# Side-chain replacements in a minibinder against an Enterococcus response regulator

The surface this minibinder covers on its target, an Enterococcus response regulator, combines aromatic and aliphatic side chains from a helix with a neighbouring strand and nearby charges.

Target: MLKIFICDDEEIHRNRITNIIKNYVMMMDYDVEFQLAADNPYDILSYVSANKTEGIYFLDIDLNSDINGVELGKQIRLYDPTAKIIFVTTYTDFVYLTFLYKVEALDYIIKDNEEQLQQKIISCIDIAIERYMNTALSTREQIWLKSGAVDVKLYVDEILFFSSSPTPHKLIVHLDNRMIEYAKKLKN

Starting binder: PTRAMIDMTEEFMRILIALARVGPEEELDRLAERFQKAAKAEDEEEMQRVIDEAARLNEEYSRRAAQ

Folding the sequences together gives this model.
């Protein structure tokens, strides 16, 4: 299950970002879990080092800590290689830090543009979920079946069972909410 | 910082993220250093020039990758 994390040492910003995310995930009924809104980077690292995690991380850069959000993002990537990282920070912090592009981030959001903050966070959630779903689909084992004149792609983990068909030389594959009749391969 | 500088900074970073997929790291380093210097100096004209160059390079390298 995809999980969402926030790290921002300023309570007002942390709460605002948290509320935006929670309301949007609920409204869209996304299958993701809001896991943690932390005020320090070590709470995030303690979680990801102890739990196998696939996450979306909204990180401030200046965390008033001995590691900043850029270093936090690099360390998160060591535990969660597919981490979807979004930096949400002030203009001043952005301008005075180098090498932000070297953390493979999904987006950079400047908090100072308050009118657009919600829309930008929402957009990042949609993109992160889309990329997670595309990656999950590309790594799932799949098969191709010939059903009439068309080829049908199925994911192996969605197949419940196979059964015989009243039509000679055909089989039926059963899924949760449908069945597909397909040509039995005699030479494979 | 002005609203324009904020918007330019966000635009630049989105272009740089896209360029990182298709372009050489040396170009990314050069563009980033040039942009940060301009932003620290509050030189909006130079900031825009860097954005324009980054966008041109992104289009060029994206075309090469699409071949």
């Amino acid at each position: 299950m995809l999980k969402i994390f926030i790290c921002d040492d300023e309570e007002i910003h942390r709460n605002r970002i948290t509320n935006i995310i929670k309301n949007y995930v609920m409204m869209m009924d996304y299958d993701v879990e809001f896991q943690l809104a932390a005020d320090n980077p070590y709470d995030i690292l303690s979680y990801v080092s102890a739990n196998k995690t696939e996450g979306i991380y909204f990180l401030d850069i200046d965390l008033n800590s001995d590691i900043n959000g850029v270093e936090l993002g690099k360390q998160i990537r060591l535990y969660d290689p597919t981490a979807k990282i979004i930096f949400v920070t002030t203009y001043t912090d952005f301008v005075y830090l180098t090498f932000l592009y070297k953390v493979e981030a999904l987006d950079y959001i400047i908090k100072d543009n308050e009118e657009q903050l919600q829309q930008k966070i929402i957009s990042c959630i949609d993109i992160a979920i889309e990329r997670y779903m595309n990656t999950a689909l590309s790594t799932r084992e799949q098969i191709w079946l010939k059903s009439g004149a068309v080829d049908v792609k199925l994911y192996v983990d969605e197949i419940l069972f196979f059964s015989s068909s009243p039509t000679p030389h055909k089989l039926i594959v059963h899924l949760d909410n449908r069945m597909i009749e397909y040509a039995k391969k005699l030479k494979n | 910082p002005t609203r324009a500088m904020i918007d330019m900074t966000e635009e630049f970073m989105r272009i740089l993220i896209a360029l990182a997929r298709v372009g050489p790291e040396e170009e990314l380093d050069r563009l980033a250093e040039r942009f940060q210097k301009a932003a620290k100096a509050e030189d909006e004209e130079e900031m825009q020039r860097v954005i324009d160059e980054a966008a041109r390079l992104n289009e060029e390298y994206s075309r090469r990758a699409a071949q």

All structures and binding outcomes here are computed, and none has been checked by experiment. Residues numbered up to 67 belong to the binder; all higher numbers are the target's. Each mutant is made from, and compared with, the reference: the best design so far.

## Ala39→Thr and Lys40→Gln

Problem: What do these replacements do to predicted affinity?

Solution: They leave it about unchanged, so the starting design remains the reference. On helix 2, Thr39 gains packing against Tyr91 and Phe94, to no evident benefit, while position 40 grazes Asp93 instead of Val95.

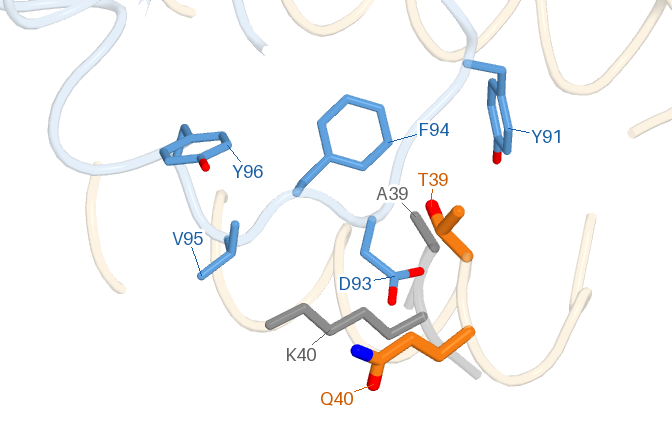
Ala39→Thr and Lys40→Gln near Tyr91, Asp93 and Phe94, with old side chains gray, new ones orange and target residues blue. Only one of the repeated predictions is pictured each time, with dashes for its possible hydrogen bonds; some don't hold up in repeat predictions, and the text doesn't count them.

## Met13→Gly and Ala20→Gly

Problem: Which way does predicted affinity move?

Solution: Sharply upward, and this mutant becomes the reference. On helix 1, Gly13 gives up methionine's packing against Tyr108, and position 20 begins to brush Tyr101. Leu16 now reaches Leu97, Ile17 reaches Leu100 and Arg14 lies against Asp107, although Thr9 leaves Phe94. Removing bulk may let the helix settle closer, but neither glycine can be credited alone.

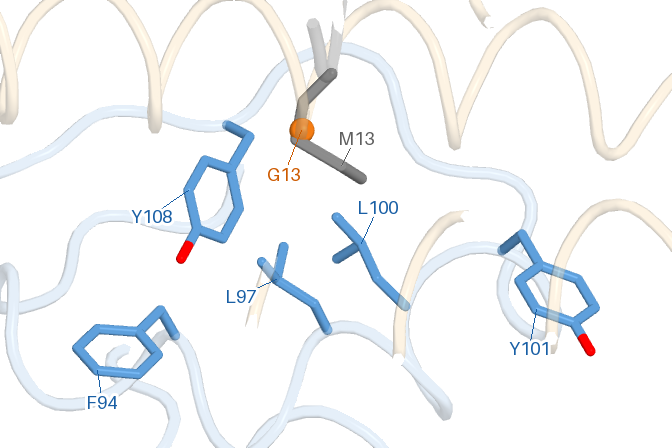
Met13→Gly near target Leu97, Leu100 and Tyr108.

## Glu10→Lys and Arg21→Lys

Problem: How does this mutant stack up against the reference?

Solution: Far behind in predicted binding, with no reliable pose. In the reference, Glu10 on helix 1 forms a salt bridge with Lys120 and hydrogen-bonds to the Ile110 backbone, while Arg21 bonds to the Ala105 backbone. Lys10 would plausibly repel Lys120.

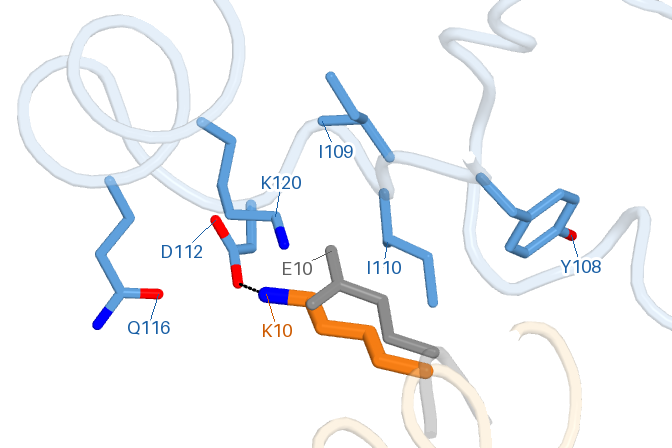
Glu10→Lys near target Ile110 and Lys120.

## Glu10→Asp and Phe12→Asn

Problem: Is this mutant expected to keep, gain or lose binding?

Solution: It is expected to lose heavily, and its placement is uncertain. Aspartate keeps the charge but may fall short of Glu10's partners, while polar asparagine replaces a ring that rests on Leu97. Either could be responsible.

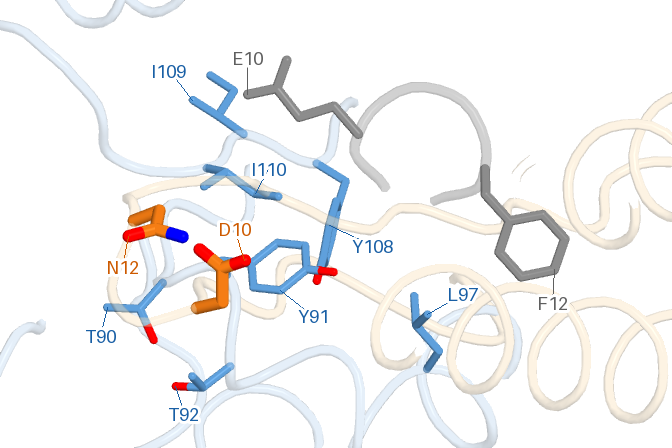
Glu10→Asp and Phe12→Asn, laid onto the reference pose, near target Leu97 and Ile110.

## Glu10→Asn and Lys40→Leu

Problem: Would this mutant outcompete the reference?

Solution: No, it is predicted to lose by far. Asn10 keeps the Ile110 backbone bond but loses the Lys120 salt bridge and Ile109 contact. Leu40 touches Phe94 as lysine does, which makes position 10 the likelier cause.

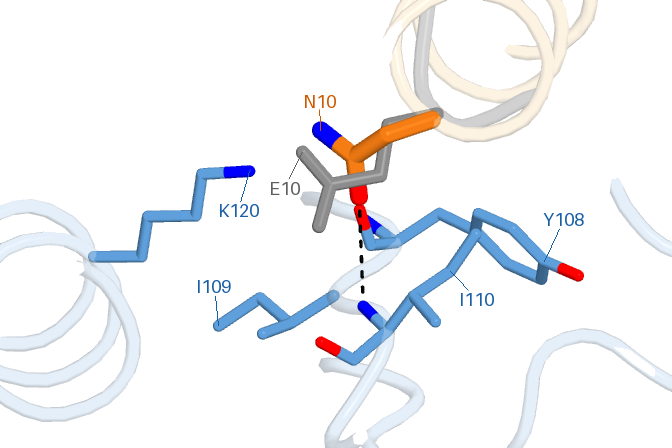
Glu10→Asn near target Ile109, Ile110 and Lys120.

## Lys40→Glu and Met47→Leu

Problem: Is modelled binding lower or higher afterward?

Solution: Essentially the same, and the reference stays. Glu40 still leans on Phe94, suggesting that this contact needs no positive charge. On helix 3, Leu47 loses only a glancing touch with Tyr91.

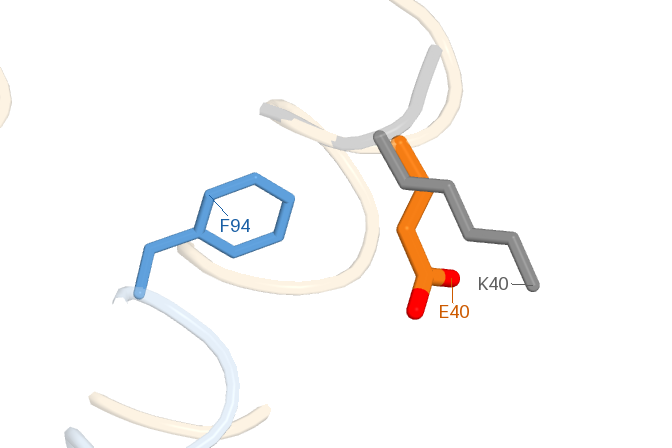
Lys40→Glu beside target Phe94.

## Glu10→Ala and Met47→Asp

Problem: What does this pair do to computed affinity?

Solution: It lowers it greatly. Ala10 still touches Ile110 but can form neither the backbone bond nor the salt bridge. Asp47 loses the faint Tyr91 contact, as the tolerated leucine does, though its charge may carry a separate cost.

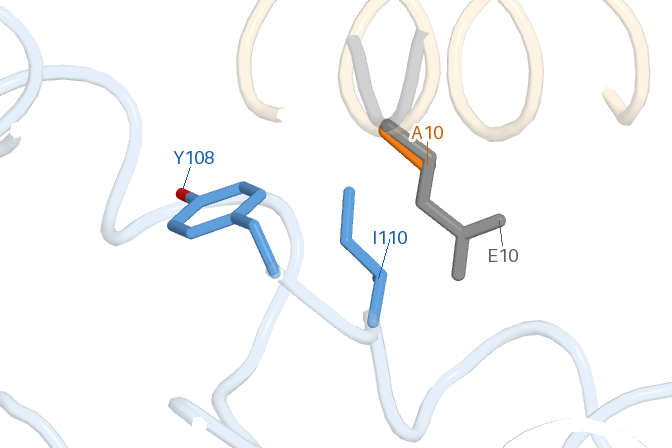
Glu10→Ala near target Tyr108 and Ile110, with the reference laid onto the new pose.

## Thr9→Ile and Gln36→Asn

Problem: In which direction does predicted affinity go?

Solution: Steeply downward. Gln36, on helix 2, hydrogen-bonds to the backbone of Phe94 and Val95; asparagine, apparently too short, keeps only packing against Phe94. Ala32 also loses Leu97. Ile9 adds a Phe94 contact without rescuing the mutant.

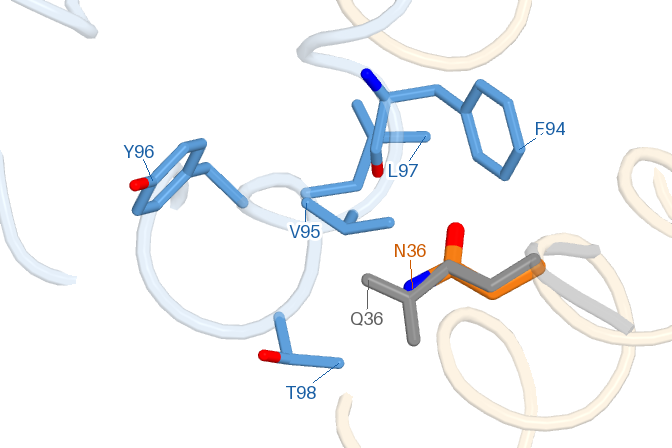
Gln36→Asn near target Phe94, Val95 and Leu97.

## Phe12→Asp and Leu16→Arg

Problem: Where does this mutant stand against the reference?

Solution: Far behind in modelled binding, without a dependable pose. Both original helix 1 side chains cover Leu97, and charged groups are probably costly to bury against that hydrocarbon.

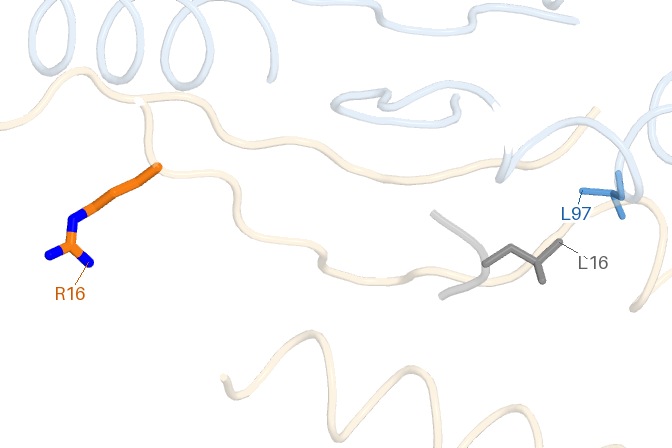
Leu16→Arg, laid onto the reference pose, beside target Leu97.

## Leu16→Val and Lys40→Asp

Problem: Should we expect binding to be kept, gained or lost?

Solution: A large loss is expected. The shorter Val16 and Asp40 lose hold of Leu97 and Phe94 respectively, and hydrogen bonds from Asp29 to Tyr101 and Gln36 to Phe94 disappear. Since Glu40 is tolerated, reach seems a likelier problem than charge.

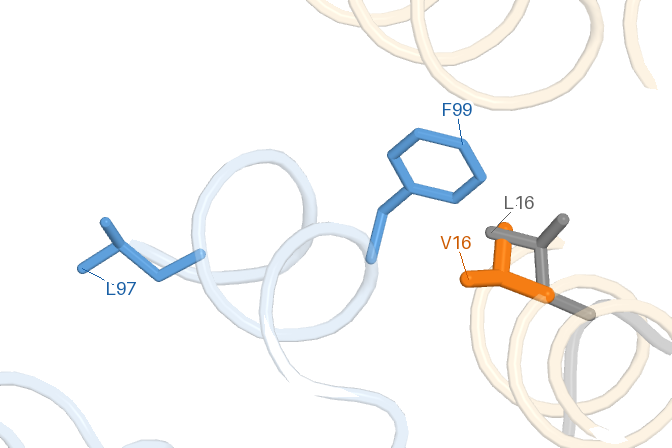
Leu16→Val near target Leu97 and Phe99.

## Arg3→Gln and Ala32→Phe

Problem: Would this mutant beat the reference to the target?

Solution: No, it is predicted to trail badly. Gln3 trades a salt bridge with Asp112 for hydrogen bonds to Asn113 and Gln116. Phe32 adds Val95 to alanine's contacts, but Phe35 leaves Leu97 and Gln36 loses its Phe94 bond. The ring may wedge helix 2 away.

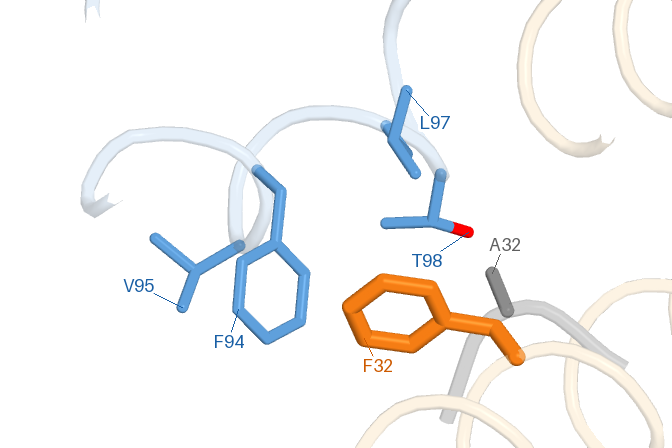
Ala32→Phe near target Val95, Leu97 and Thr98.

## Glu10→Gly and Phe35→Asn

Problem: Does predicted binding end up lower or higher?

Solution: Much lower, and no trustworthy pose emerges. Glycine has no side chain to offer Ile110 or Lys120, and Asn35 removes a ring from Leu97, so both polar and nonpolar contacts probably suffer.

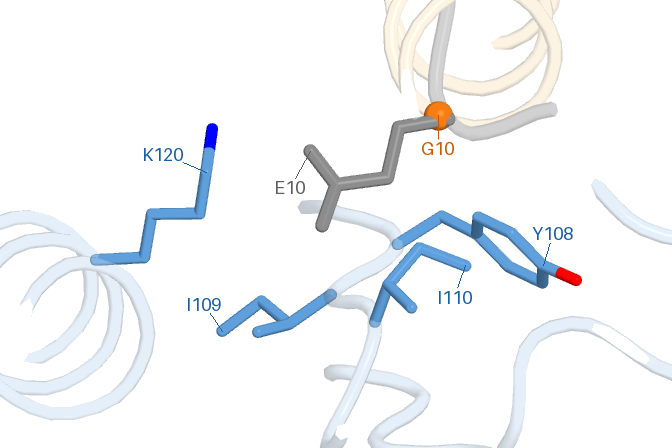
Glu10→Gly near target Ile110 and Lys120.

## Pro1→Met and Gln36→Asn

Problem: What happens to modelled affinity?

Solution: It falls markedly. At the binder's tip, Met1 preserves proline's contact with Tyr91. Asn36 again loses the backbone bonds, and Ala32 again leaves Leu97. The repeat with a different partner strengthens the case against shortening Gln36.

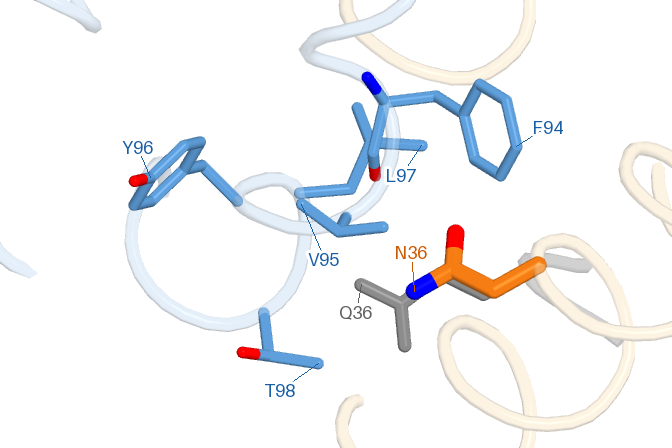
Gln36→Asn beside target Phe94 and Val95.

## Arg3→Asn and Arg14→Ile

Problem: Which way does computed affinity shift?

Solution: Far downward, with no convincing placement. In the reference, these helix 1 arginines pair with Asp112 and Asp107 respectively. Neutral side chains cannot make those salt bridges, which may explain the drop.

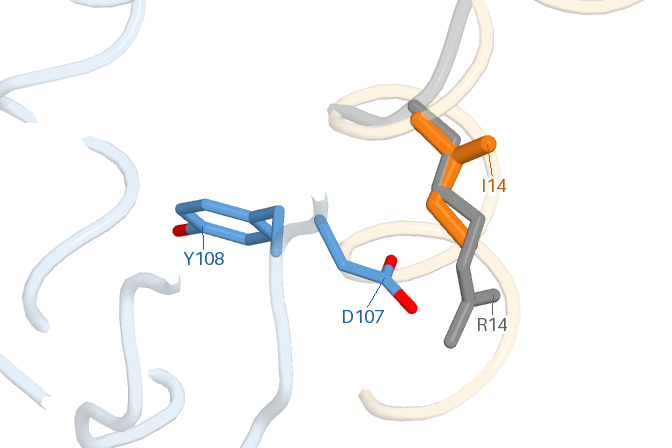
Arg14→Ile, laid onto the reference pose, near target Asp107 and Tyr108.

## Leu28→Pro and Ala32→Asn

Problem: How does this mutant compare with the reference?

Solution: It lags far behind in predicted binding. Pro28 still touches Tyr101, but proline may distort helix 2. Polar Asn32 keeps alanine's contact with Thr98 and loses Leu97, while Met5 parts from Tyr91.

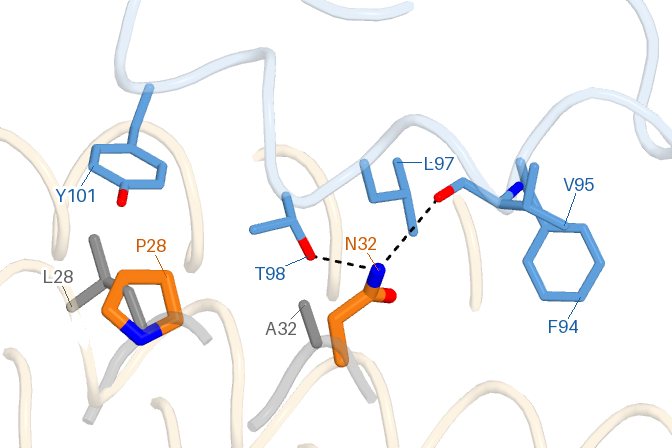
Leu28→Pro and Ala32→Asn near target Leu97, Thr98 and Tyr101.

## Gly20→Ala and Gln36→Asp

Problem: Is this mutant predicted to keep, gain or lose binding?

Solution: The prediction is a large loss. Ala20 presses more fully on Tyr101, but Ile17 leaves Leu100. Asp36, shorter and lacking an amide donor, loses glutamine's backbone bonds. That could suffice, so the effect of restoring alanine remains unresolved.

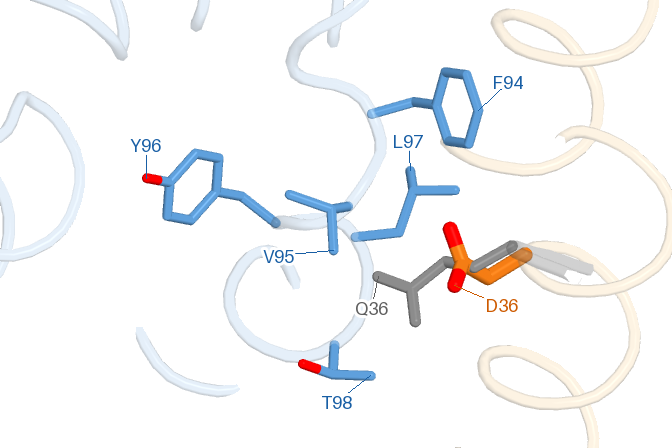
Gln36→Asp near target Phe94, Val95 and Leu97.

## Thr9→Met and Gln36→Phe

Problem: Would this mutant win a competition with the reference?

Solution: No, its modelled binding is far weaker. Met9 adds contacts with Phe94 and Leu97. Phe36 lies against Phe94 and Val95 but cannot hydrogen-bond to them. Extra nonpolar contact seems a poor substitute for those bonds.

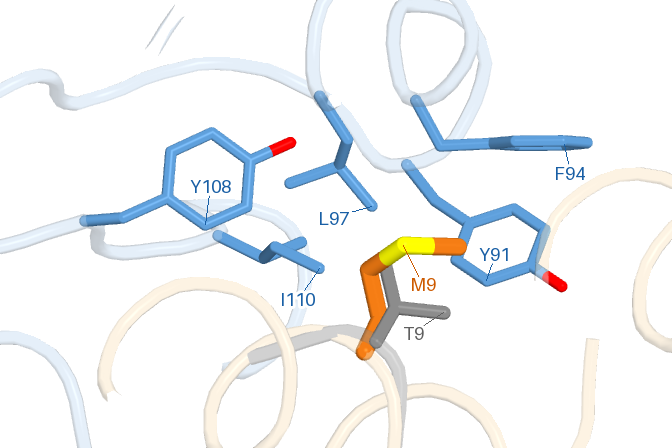
Thr9→Met near target Tyr91, Phe94, Leu97 and Ile110.

## Leu19→Phe and Leu28→Phe

Problem: Is predicted binding lower or higher with these replacements?

Solution: Higher, and this mutant becomes the reference. Where Leu28 meets only Tyr101, Phe28 also covers Thr98 and Leu100. The backbones of Gly20 and Gly23 gain hydrogen bonds to Lys102 and Tyr101 respectively, though Asp29 loses its Tyr101 bond. Position 19 has no lasting target contact before or after, so Phe28 is the likelier contributor, but Phe19 could act indirectly.

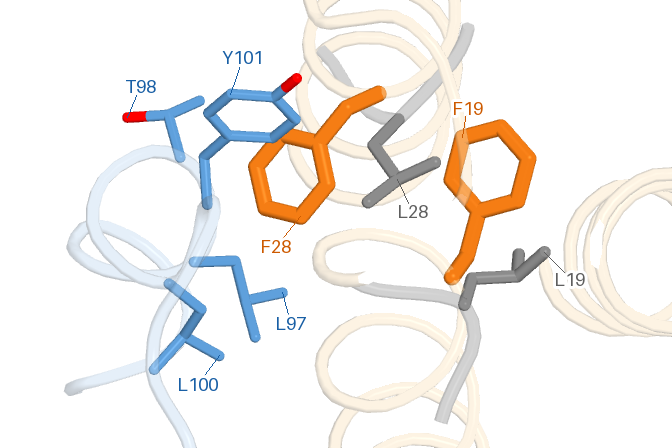
Leu19→Phe and Leu28→Phe, with target Thr98, Leu100 and Tyr101.

## What the target wants from a binder

The best design overall carries Met13→Gly, Leu19→Phe, Ala20→Gly and Leu28→Phe, and is predicted to bind far better than the starting binder.

Final binder: PTRAMIDMTEEFGRILIAFGRVGPEEEFDRLAERFQKAAKAEDEEEMQRVIDEAARLNEEYSRRAAQ

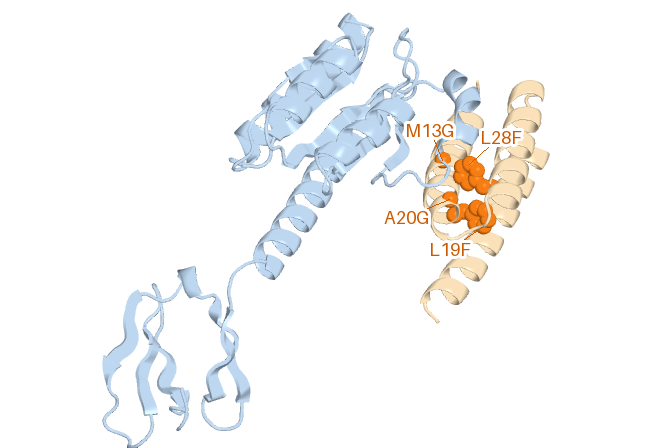
The final complex, with the target pale blue, the binder pale orange and side chains that differ from the start as orange spheres.

Because replacements come in pairs, preferences at single positions are inferences. The predictions favor polar side chains with the reach to bond to the target's backbone: glutamate at 10, facing Ile110 and Lys120, and glutamine at 36, facing Phe94 and Val95. They also favor nonpolar cover for Leu97 from Phe12, Leu16, Phe35 and a small Ala32, with arginines at 3 and 14 near the target's acidic residues.

The predicted gains come with glycines at 13 and 20 and phenylalanines at 19 and 28, while positions 39, 40 and 47 tolerate some change. The predictions argue against replacing Glu10 or Gln36, putting polar groups beside Leu97, shortening Leu16, enlarging Ala32 or placing proline at 28.